# Recognising a helix and strand on UbiX with a nanobody

A surface that mixes hydrocarbon with charge poses a double problem: a binder must cover the nonpolar groups without stranding the charged ones away from water. The site on the bacterial flavin prenyltransferase UbiX was of this kind, with leucine, alanine and valine lying among glutamate and lysine.

The target sequence was: MRIIVGVTGATGVEMSYYLMQALKSIEGCKIHLVLSSGAKATWELESEIPMEKLLALADVVHDERNMAASISSGSFVTEGMIVMPCSMKSLAGIAAGYADTLIIRAADVCLKEGRKVVLVPREMPLNRIHLRNMKEAADAGCTIIPPVLTFYNGPKTIGDQINHIVGKILAQFGISYDKFVPWKGKEEIQDE

The starting nanobody, numbered sequentially along its chain, was: QVQLVESGGGMVQPGGSLRLSCAASGFISDNSRNSWVRRAPGKGPEWVSTIKWKGGKISYADSVKGRFTISRDNAKNTLYLQMNSLKPEDTALYYCATFDISRKGVEMHWGQGTQVTVSS

Structure prediction before any mutation:
């Protein structure tokens, strides 16, 4: 299976490392990674982790400006795309179909081919333009998963929170993730 | 084009040592980062260590700090990984890789890998 991972310039770029680790644990999963220039800049500001640690998990790294890349064509079959984090700029481009970068083009291709596109937008507060663009992206077929905190699963660390978000993302592709603890309902817990 | 060939893998007992070599040919830019990456059975790739081509800045994964030493011989165009105090969890296929990270993009080159097996 092939999955496209787009990383754009929003706080929390290190969340992409958790996603990439989870994908790499899946037998036969091939990762096509695209980093925006904003993602590279944000990584330098936020992260003590060498960027090559992320890059080593990818099977293919595409240049954001290479519009001739394999993932820009619908004939190159993939399971879909995850953009984590998804900047408000990239969200707007996807929502409008303004494919001036490979990340936006790859999302556009996935949508026209009926493939999953999961966007992880990271921004607060949200203005009405942000909300409109999220609605337009959802109307176009994207799944919007903001990186919101969850407490019912007993998280102890930031990593636990990120792994929960990753589990939600992988569930969109029908993939079970062993670091993800789903909510089972009170009745299920008491009966089982 | 950059071509990378690893050597020096083998079987060794826990507590033992091995030295891996990676012969490189082709152009290597000033922005190049020369790395060792390993893949344990049933697991994804794990970054081990990096040395920048220019300036020689070195970094290690926490799991290997104090036990592994990366080095480079610029005259021979060869990257090394000295592995001491080896543990069973170090068993993996070890790859030599180059990463050229710039504002224009990322370029990667990989070797074929050399097997390291640490067992009693």
């Amino acid at each position: 299976m092939r999955i496209i991972v787009g990383v754009t310039g929003a706080t929390g770029v290190e969340m992409s490392y958790y996603l990439m680790q989870a994908l790499k644990s899946i037998e036969g999963c091939k990762i096509h990674l695209v980093l925006s220039s904003g993602a590279k800049a944000t990584w330098e500001l936020e992260s003590e982790i060498p960027m090559e640690k992320l890059l080593a998990l990818a099977d293919v790294v595409h240049d954001e400006r290479n519009m001739a890349a394999s993932i820009s064509s619908g004939s190159f079959v993939t399971e879909g795309m995850i953009v984590m984090p998804c900047s408000m700029k990239s969200l707007a481009g996807i929502a409008a179909g303004y494919a001036d970068t490979l990340i936006i083009r790859a999302a556009d291709v996935c949508l026209k081919e009926g493939r999953k596109v999961v966007l992880v937008p990271r921004e607060m507060p949200l203005n009405r333009i942000h909300l409109r663009n999220m609605k337009e992206a959802a109307d176009a077929g994207c799944t919007i998963i903001p990186p919101v905190l969850t407490f019912y699963n007993g998280p102890k660390t930031i990593g636990d929170q990120i792994n929960h978000i990753v589990g939600k993302i992988l569930a969109q592709f029908g993939i079970s993730y062993d670091k993800f603890v789903p909510w089972k309902g009170k009745e299920e817990i008491q009966d089982e | 084009q950059v071509q990378l060939v690893e050597s020096g893998g083998g079987m060794v007992q826990p507590g033992g040592s091995l030295r891996l070599s990676c012969a490189a040919s082709g152009f290597i830019s000033d922005n190049s980062r020369n790395s060792w990456v390993r893949r344990a059975p049933g697991k994804g790739p794990e970054w081990v260590s990096t040395i920048k081509w220019k300036g020689g800045k070195i970094s290690y994964a926490d799991s290997v700090k104090g036990r592994f030493t990366i080095s480079r011989d610029n005259a021979k165009n060869t990257l090394y990984l000295q592995m001491n105090s080896l543990k069973p969890e170090d068993t993996a296929l070890y790859y030599c890789a180059t990463f050229d990270i710039s504002r224009k993009g990322v370029e990667m080159h990989w070797g074929q890998g050399t097997q390291v097996t640490v067992s009693s």

All structures and binding outcomes were computed, and none was measured.

At the outset, nanobody framework residues Val37, Pro45, Trp47 and Trp110 lay against a largely helical face of UbiX. Arg33 in the first binding loop (CDR1) and Thr50 in the second (CDR2) engaged target Glu52, while CDR3 reached across to a strand. Each mutant was compared with its parent, the best design at that point.

## CDR3 and the surroundings of target Glu52

The binder first received p.Met108Asn, and the predicted outcome was a steep decline in binding. In the parent's CDR3, Met108 had rested on Val61 of the target strand. With a short polar amide there, no reliable pose emerged, suggesting a need for nonpolar cover.

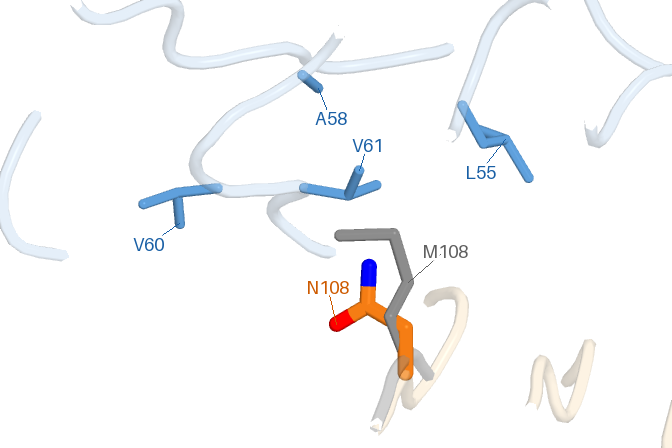
The p.Met108Asn mutant is overlaid on the parent's pose, with the old side chain gray, the new one orange and target Leu55, Ala58, Val60 and Val61 blue. Here and below, any dashes link polar atoms that lie close in one sampled model; a bond that most other predictions lack is treated as absent in the text.

Pairing p.Ser35Lys with p.Arg103Tyr greatly reduced modelled binding. Ser35 in CDR1 had only grazed target Glu52, as Arg103 in CDR3 had grazed target Lys40. The mutant could not be placed with confidence, and neither mutation could be blamed individually.

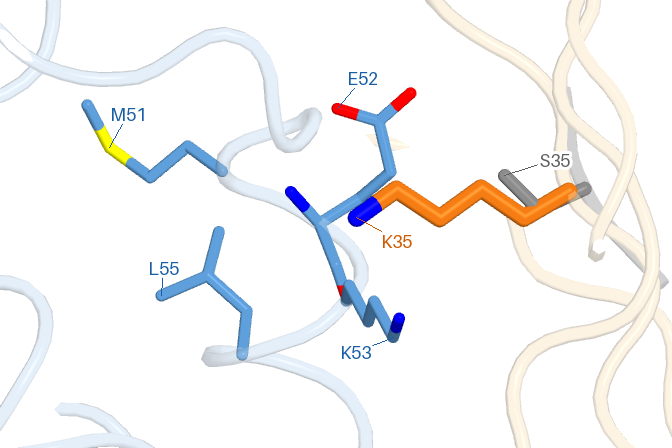
The p.Ser35Lys mutation is overlaid on the parent's pose near target Met51, Glu52, Lys53 and Leu55.

The affinity of p.Lys104Leu was estimated to be close to that of the parent, which was retained. This CDR3 position exchanged a backbone hydrogen bond to target Arg65 for glancing contact with Asp63 and Arg65, so the lysine appeared dispensable.

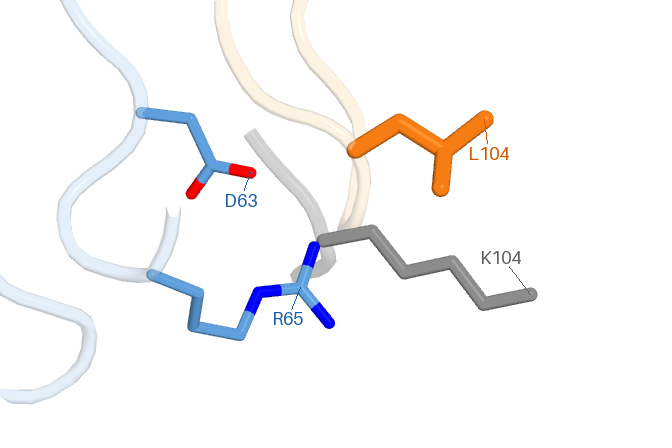
The p.Lys104Leu mutation is shown beside target Asp63 and Arg65.

Together, p.Arg103Glu and p.Met108Ala were predicted to reduce affinity. One reversed a charge near target Lys40, and the other shortened the side chain covering target Val61. The resulting pose was uncertain, and their effects could not be separated.

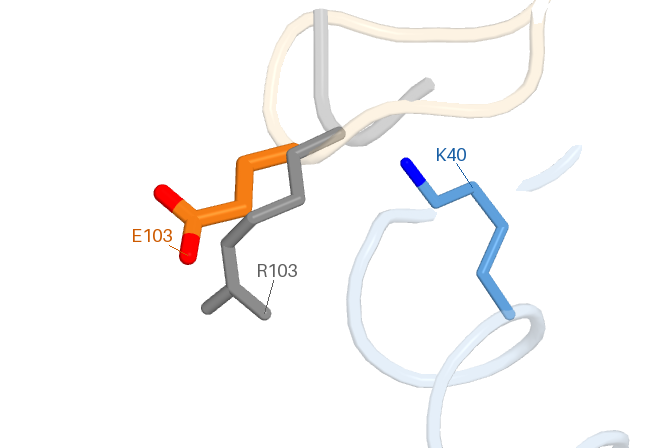
The p.Arg103Glu mutation is shown beside target Lys40.

The next mutant carried p.Arg33Lys and p.Thr50Arg, and the computed outcome was a large decline. Both original residues had pressed against target Glu52, Arg33 forming a salt bridge and Thr50 a hydrogen bond. No dependable pose remained, suggesting that added positive charge could not replace this arrangement.

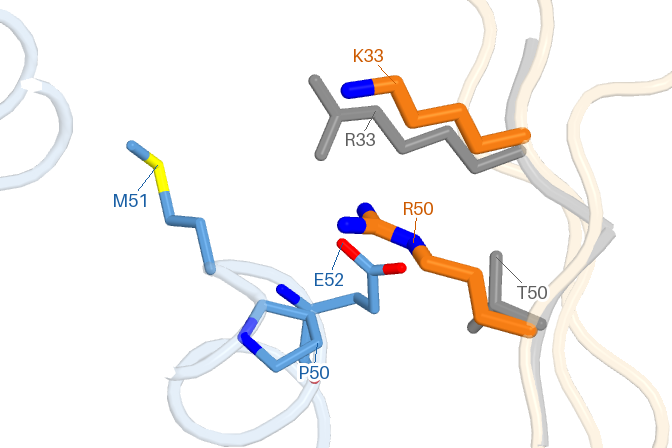
The p.Arg33Lys and p.Thr50Arg mutations are overlaid on the parent's pose near target Pro50, Met51 and Glu52.

## The polar rim at target Lys40 and Glu44

Introducing p.Gly105Thr into the still unchanged starting design improved predicted binding, making this mutant the parent. Like glycine, the CDR3 threonine merely brushed target Lys40 and Asp63. However, binder Arg103 gained a backbone hydrogen bond to Lys40, while binder Lys104 sat near the like charge of target Arg65. Threonine's more restricted backbone may have favored a useful loop shape.

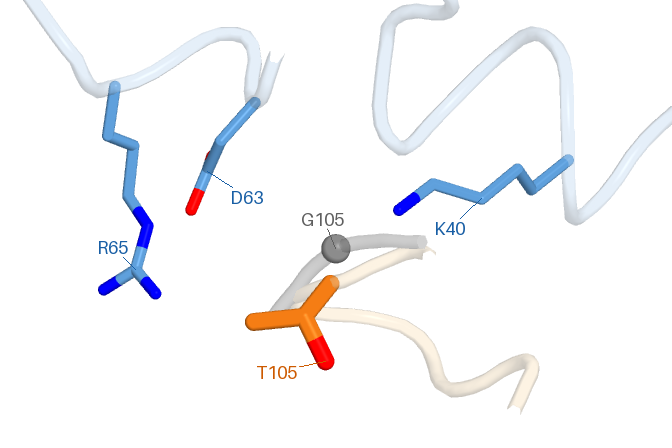
The p.Gly105Thr mutation is shown with target Lys40, Asp63 and Arg65.

For p.Lys52Arg, estimated affinity was higher than the parent's, and the mutation was kept. The CDR2 lysine had lacked a steady partner, whereas arginine formed a salt bridge with target Glu44, plausibly helped by its longer reach and broad guanidinium group. The close approach of binder Lys104 to target Arg65 also disappeared.

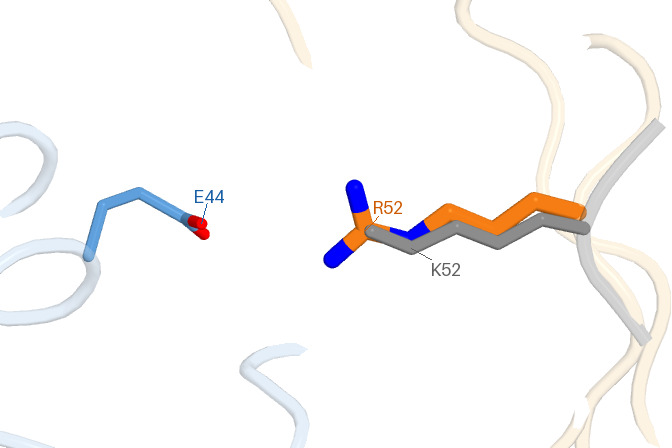
The p.Lys52Arg mutation is shown with target Glu44.

The combination of p.Asn31Tyr and p.Arg103Pro was predicted to enhance affinity, and both were carried forward. CDR1 position 31 had no lasting target contact before or after, and position 103 kept its backbone hydrogen bond to target Lys40. Proline may have stiffened CDR3, but the contacts did not explain the gain or assign it to either mutation.

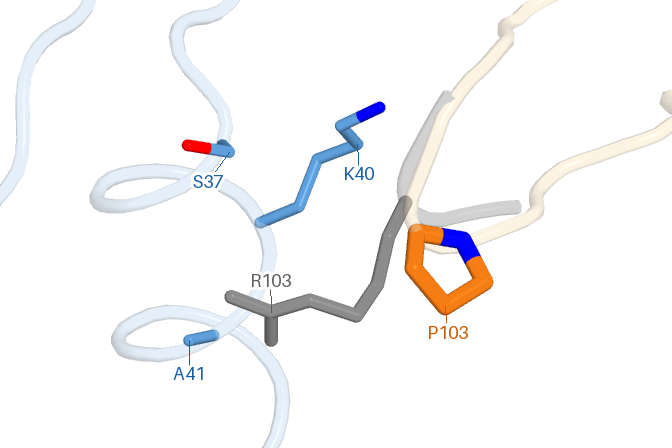
The p.Arg103Pro mutation is shown near target Ser37, Lys40 and Ala41.

This parent then received p.Pro103Tyr, and modelled binding declined. Tyrosine preserved the backbone bond to target Lys40 and added packing against target Ser37. The contacts therefore offered no explanation, although losing proline's constraint might have mattered.

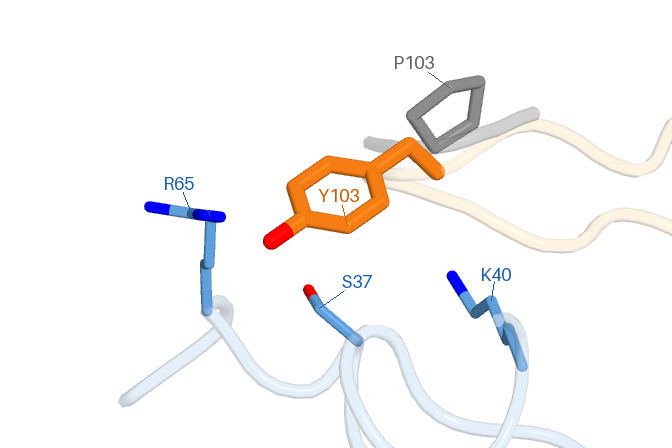
The p.Pro103Tyr mutation is shown near target Ser37, Lys40 and Arg65.

## CDR3 along the target strand and helix

Combining p.Ser102Thr with p.Met108Asn sharply reduced computed binding. In the parent, Ser102 had made a backbone hydrogen bond to target Lys40, and Met108 had covered target Val60 and Val61. The mutant gave no trustworthy pose to show what became of these contacts.

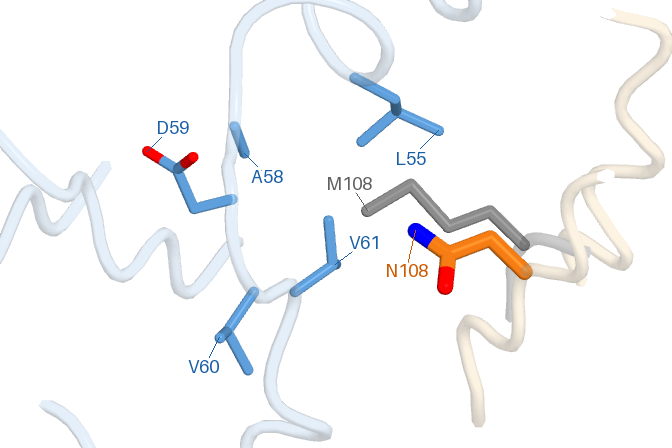
The double mutant's p.Met108Asn mutation is shown with target Leu55, Ala58, Asp59, Val60 and Val61.

With p.Met108Asn alone, affinity was estimated to be far below the parent's. Asparagine still met target Val61 but no longer packed against Val60. This mutation thus sufficed for a large penalty, probably because the strand suited methionine's long nonpolar chain.

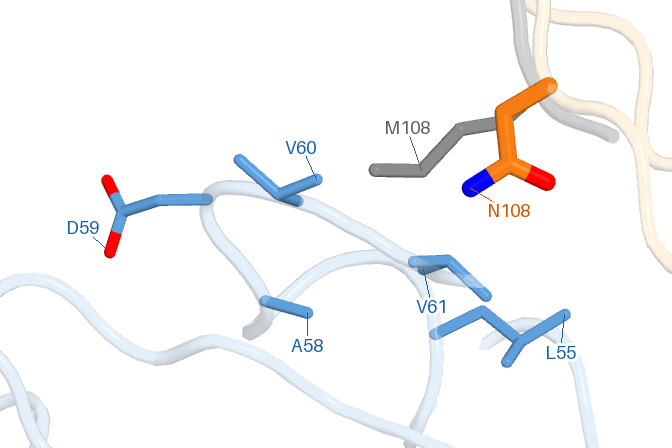
The lone p.Met108Asn mutation is shown with target Leu55, Ala58, Asp59, Val60 and Val61.

The p.Ser102Trp mutation was predicted to weaken affinity severely. Serine's backbone had bonded to target Lys40, but the tryptophan mutant had no well-defined placement. The bulky indole may have disturbed the loop shape supporting that bond.

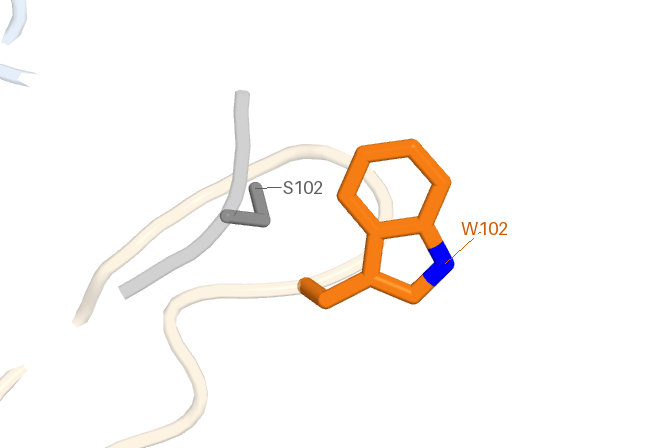
The p.Ser102Trp mutant is overlaid on the parent's pose, with no target residue near enough to be drawn.

When p.Val106Tyr was introduced, the expected outcome was a large fall in binding. Valine had nestled against target Lys40, Leu55 and Val61, whereas tyrosine yielded no convincing pose. The space between helix and strand was probably too tight for an aromatic ring.

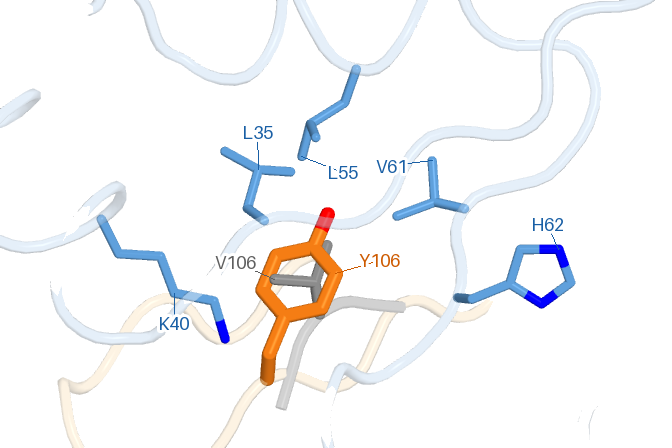
The p.Val106Tyr mutation is shown among target Leu35, Lys40, Leu55, Val61 and His62.

The effect of p.Lys104Thr was to improve predicted binding, and this mutant became the parent. A backbone hydrogen bond to target Arg65 gave way to light contact with Lys40, Asp63 and Arg65. Binder Pro45 also lost its packing against target Leu57, as did binder Val106 against target Lys40. These changes did not explain the gain, nor did charge removal alone, since leucine had made no difference in an earlier parent.

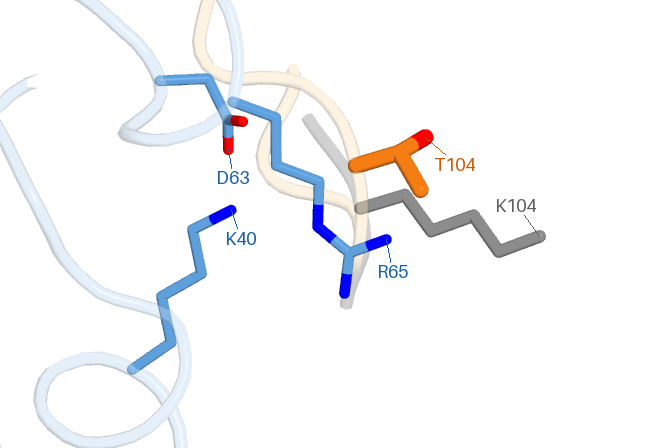
The p.Lys104Thr mutation is shown with target Lys40, Asp63 and Arg65.

A mutant bearing p.Ser102Ile and p.Val106Trp had a much lower estimated affinity than the parent. Ser102 had bonded through its backbone to target Lys40, and Val106 had fitted against target Leu35, Leu55, Val61 and Asp63. The absence of a reliable pose was consistent with excess bulk at either position.

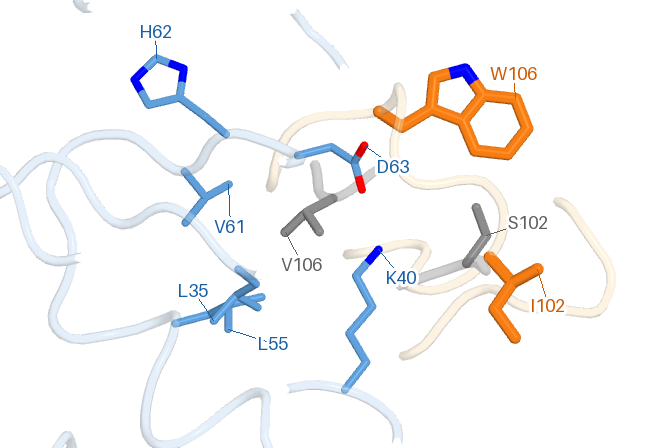
The p.Ser102Ile and p.Val106Trp mutations are overlaid on the parent's pose near target Leu35, Lys40, Leu55, Val61, His62 and Asp63.

The p.Phe99Pro mutation was predicted to reduce affinity greatly. At the base of CDR3, phenylalanine had lain across Glu52, Leu55 and Ala56 of the target helix. The mutant's placement was unresolved, perhaps because proline removed that aromatic surface, distorted the backbone, or both.

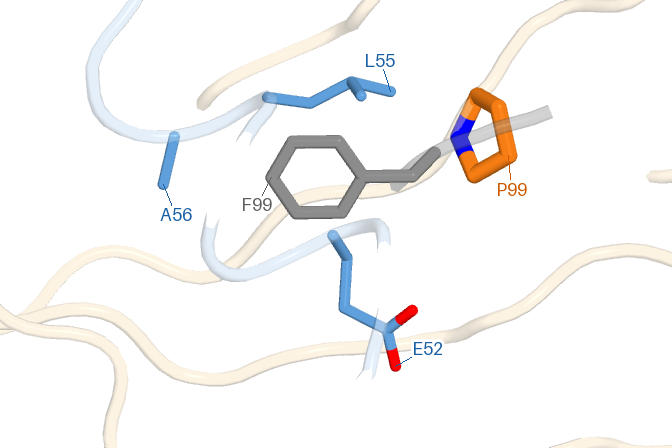
The p.Phe99Pro mutant is overlaid on the parent's pose near target Glu52, Leu55 and Ala56.

## The interface as a whole

The best design carried p.Asn31Tyr, p.Lys52Arg, p.Arg103Pro, p.Lys104Thr and p.Gly105Thr. Its interface was confidently modelled, and its predicted binding was far better than that of the starting nanobody.

Its sequence was: QVQLVESGGGMVQPGGSLRLSCAASGFISDYSRNSWVRRAPGKGPEWVSTIRWKGGKISYADSVKGRFTISRDNAKNTLYLQMNSLKPEDTALYYCATFDISPTTVEMHWGQGTQVTVSS

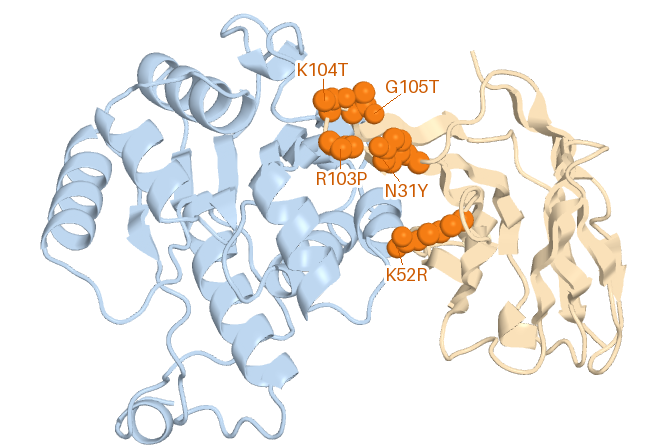
The whole complex is shown with the target pale blue, the binder pale orange and side chains that differ from the start as orange spheres.

The predictions favored a nonpolar centre on the binder: aromatic Phe99 on the target helix, compact Val106 beside target Leu35, Leu55 and Val61, and long, flexible Met108 along target Ala58 to Val61. Binder Ile101 and framework Val37, Pro45, Trp47 and Trp110 extended this packing, although none was varied.

Around that centre, the favored binder offered Arg33 to target Glu44 and Glu52, Thr50 to Glu52, and Arg52 to Glu44. Small Ser102 and Thr105 held target Lys40 through backbone hydrogen bonds, with proline and threonine preferred at the intervening positions 103 and 104. The models argued against aromatic bulk at binder positions 102, 103 and 106, a short polar residue at 108, proline at 99, and jointly replacing the partners of target Glu52.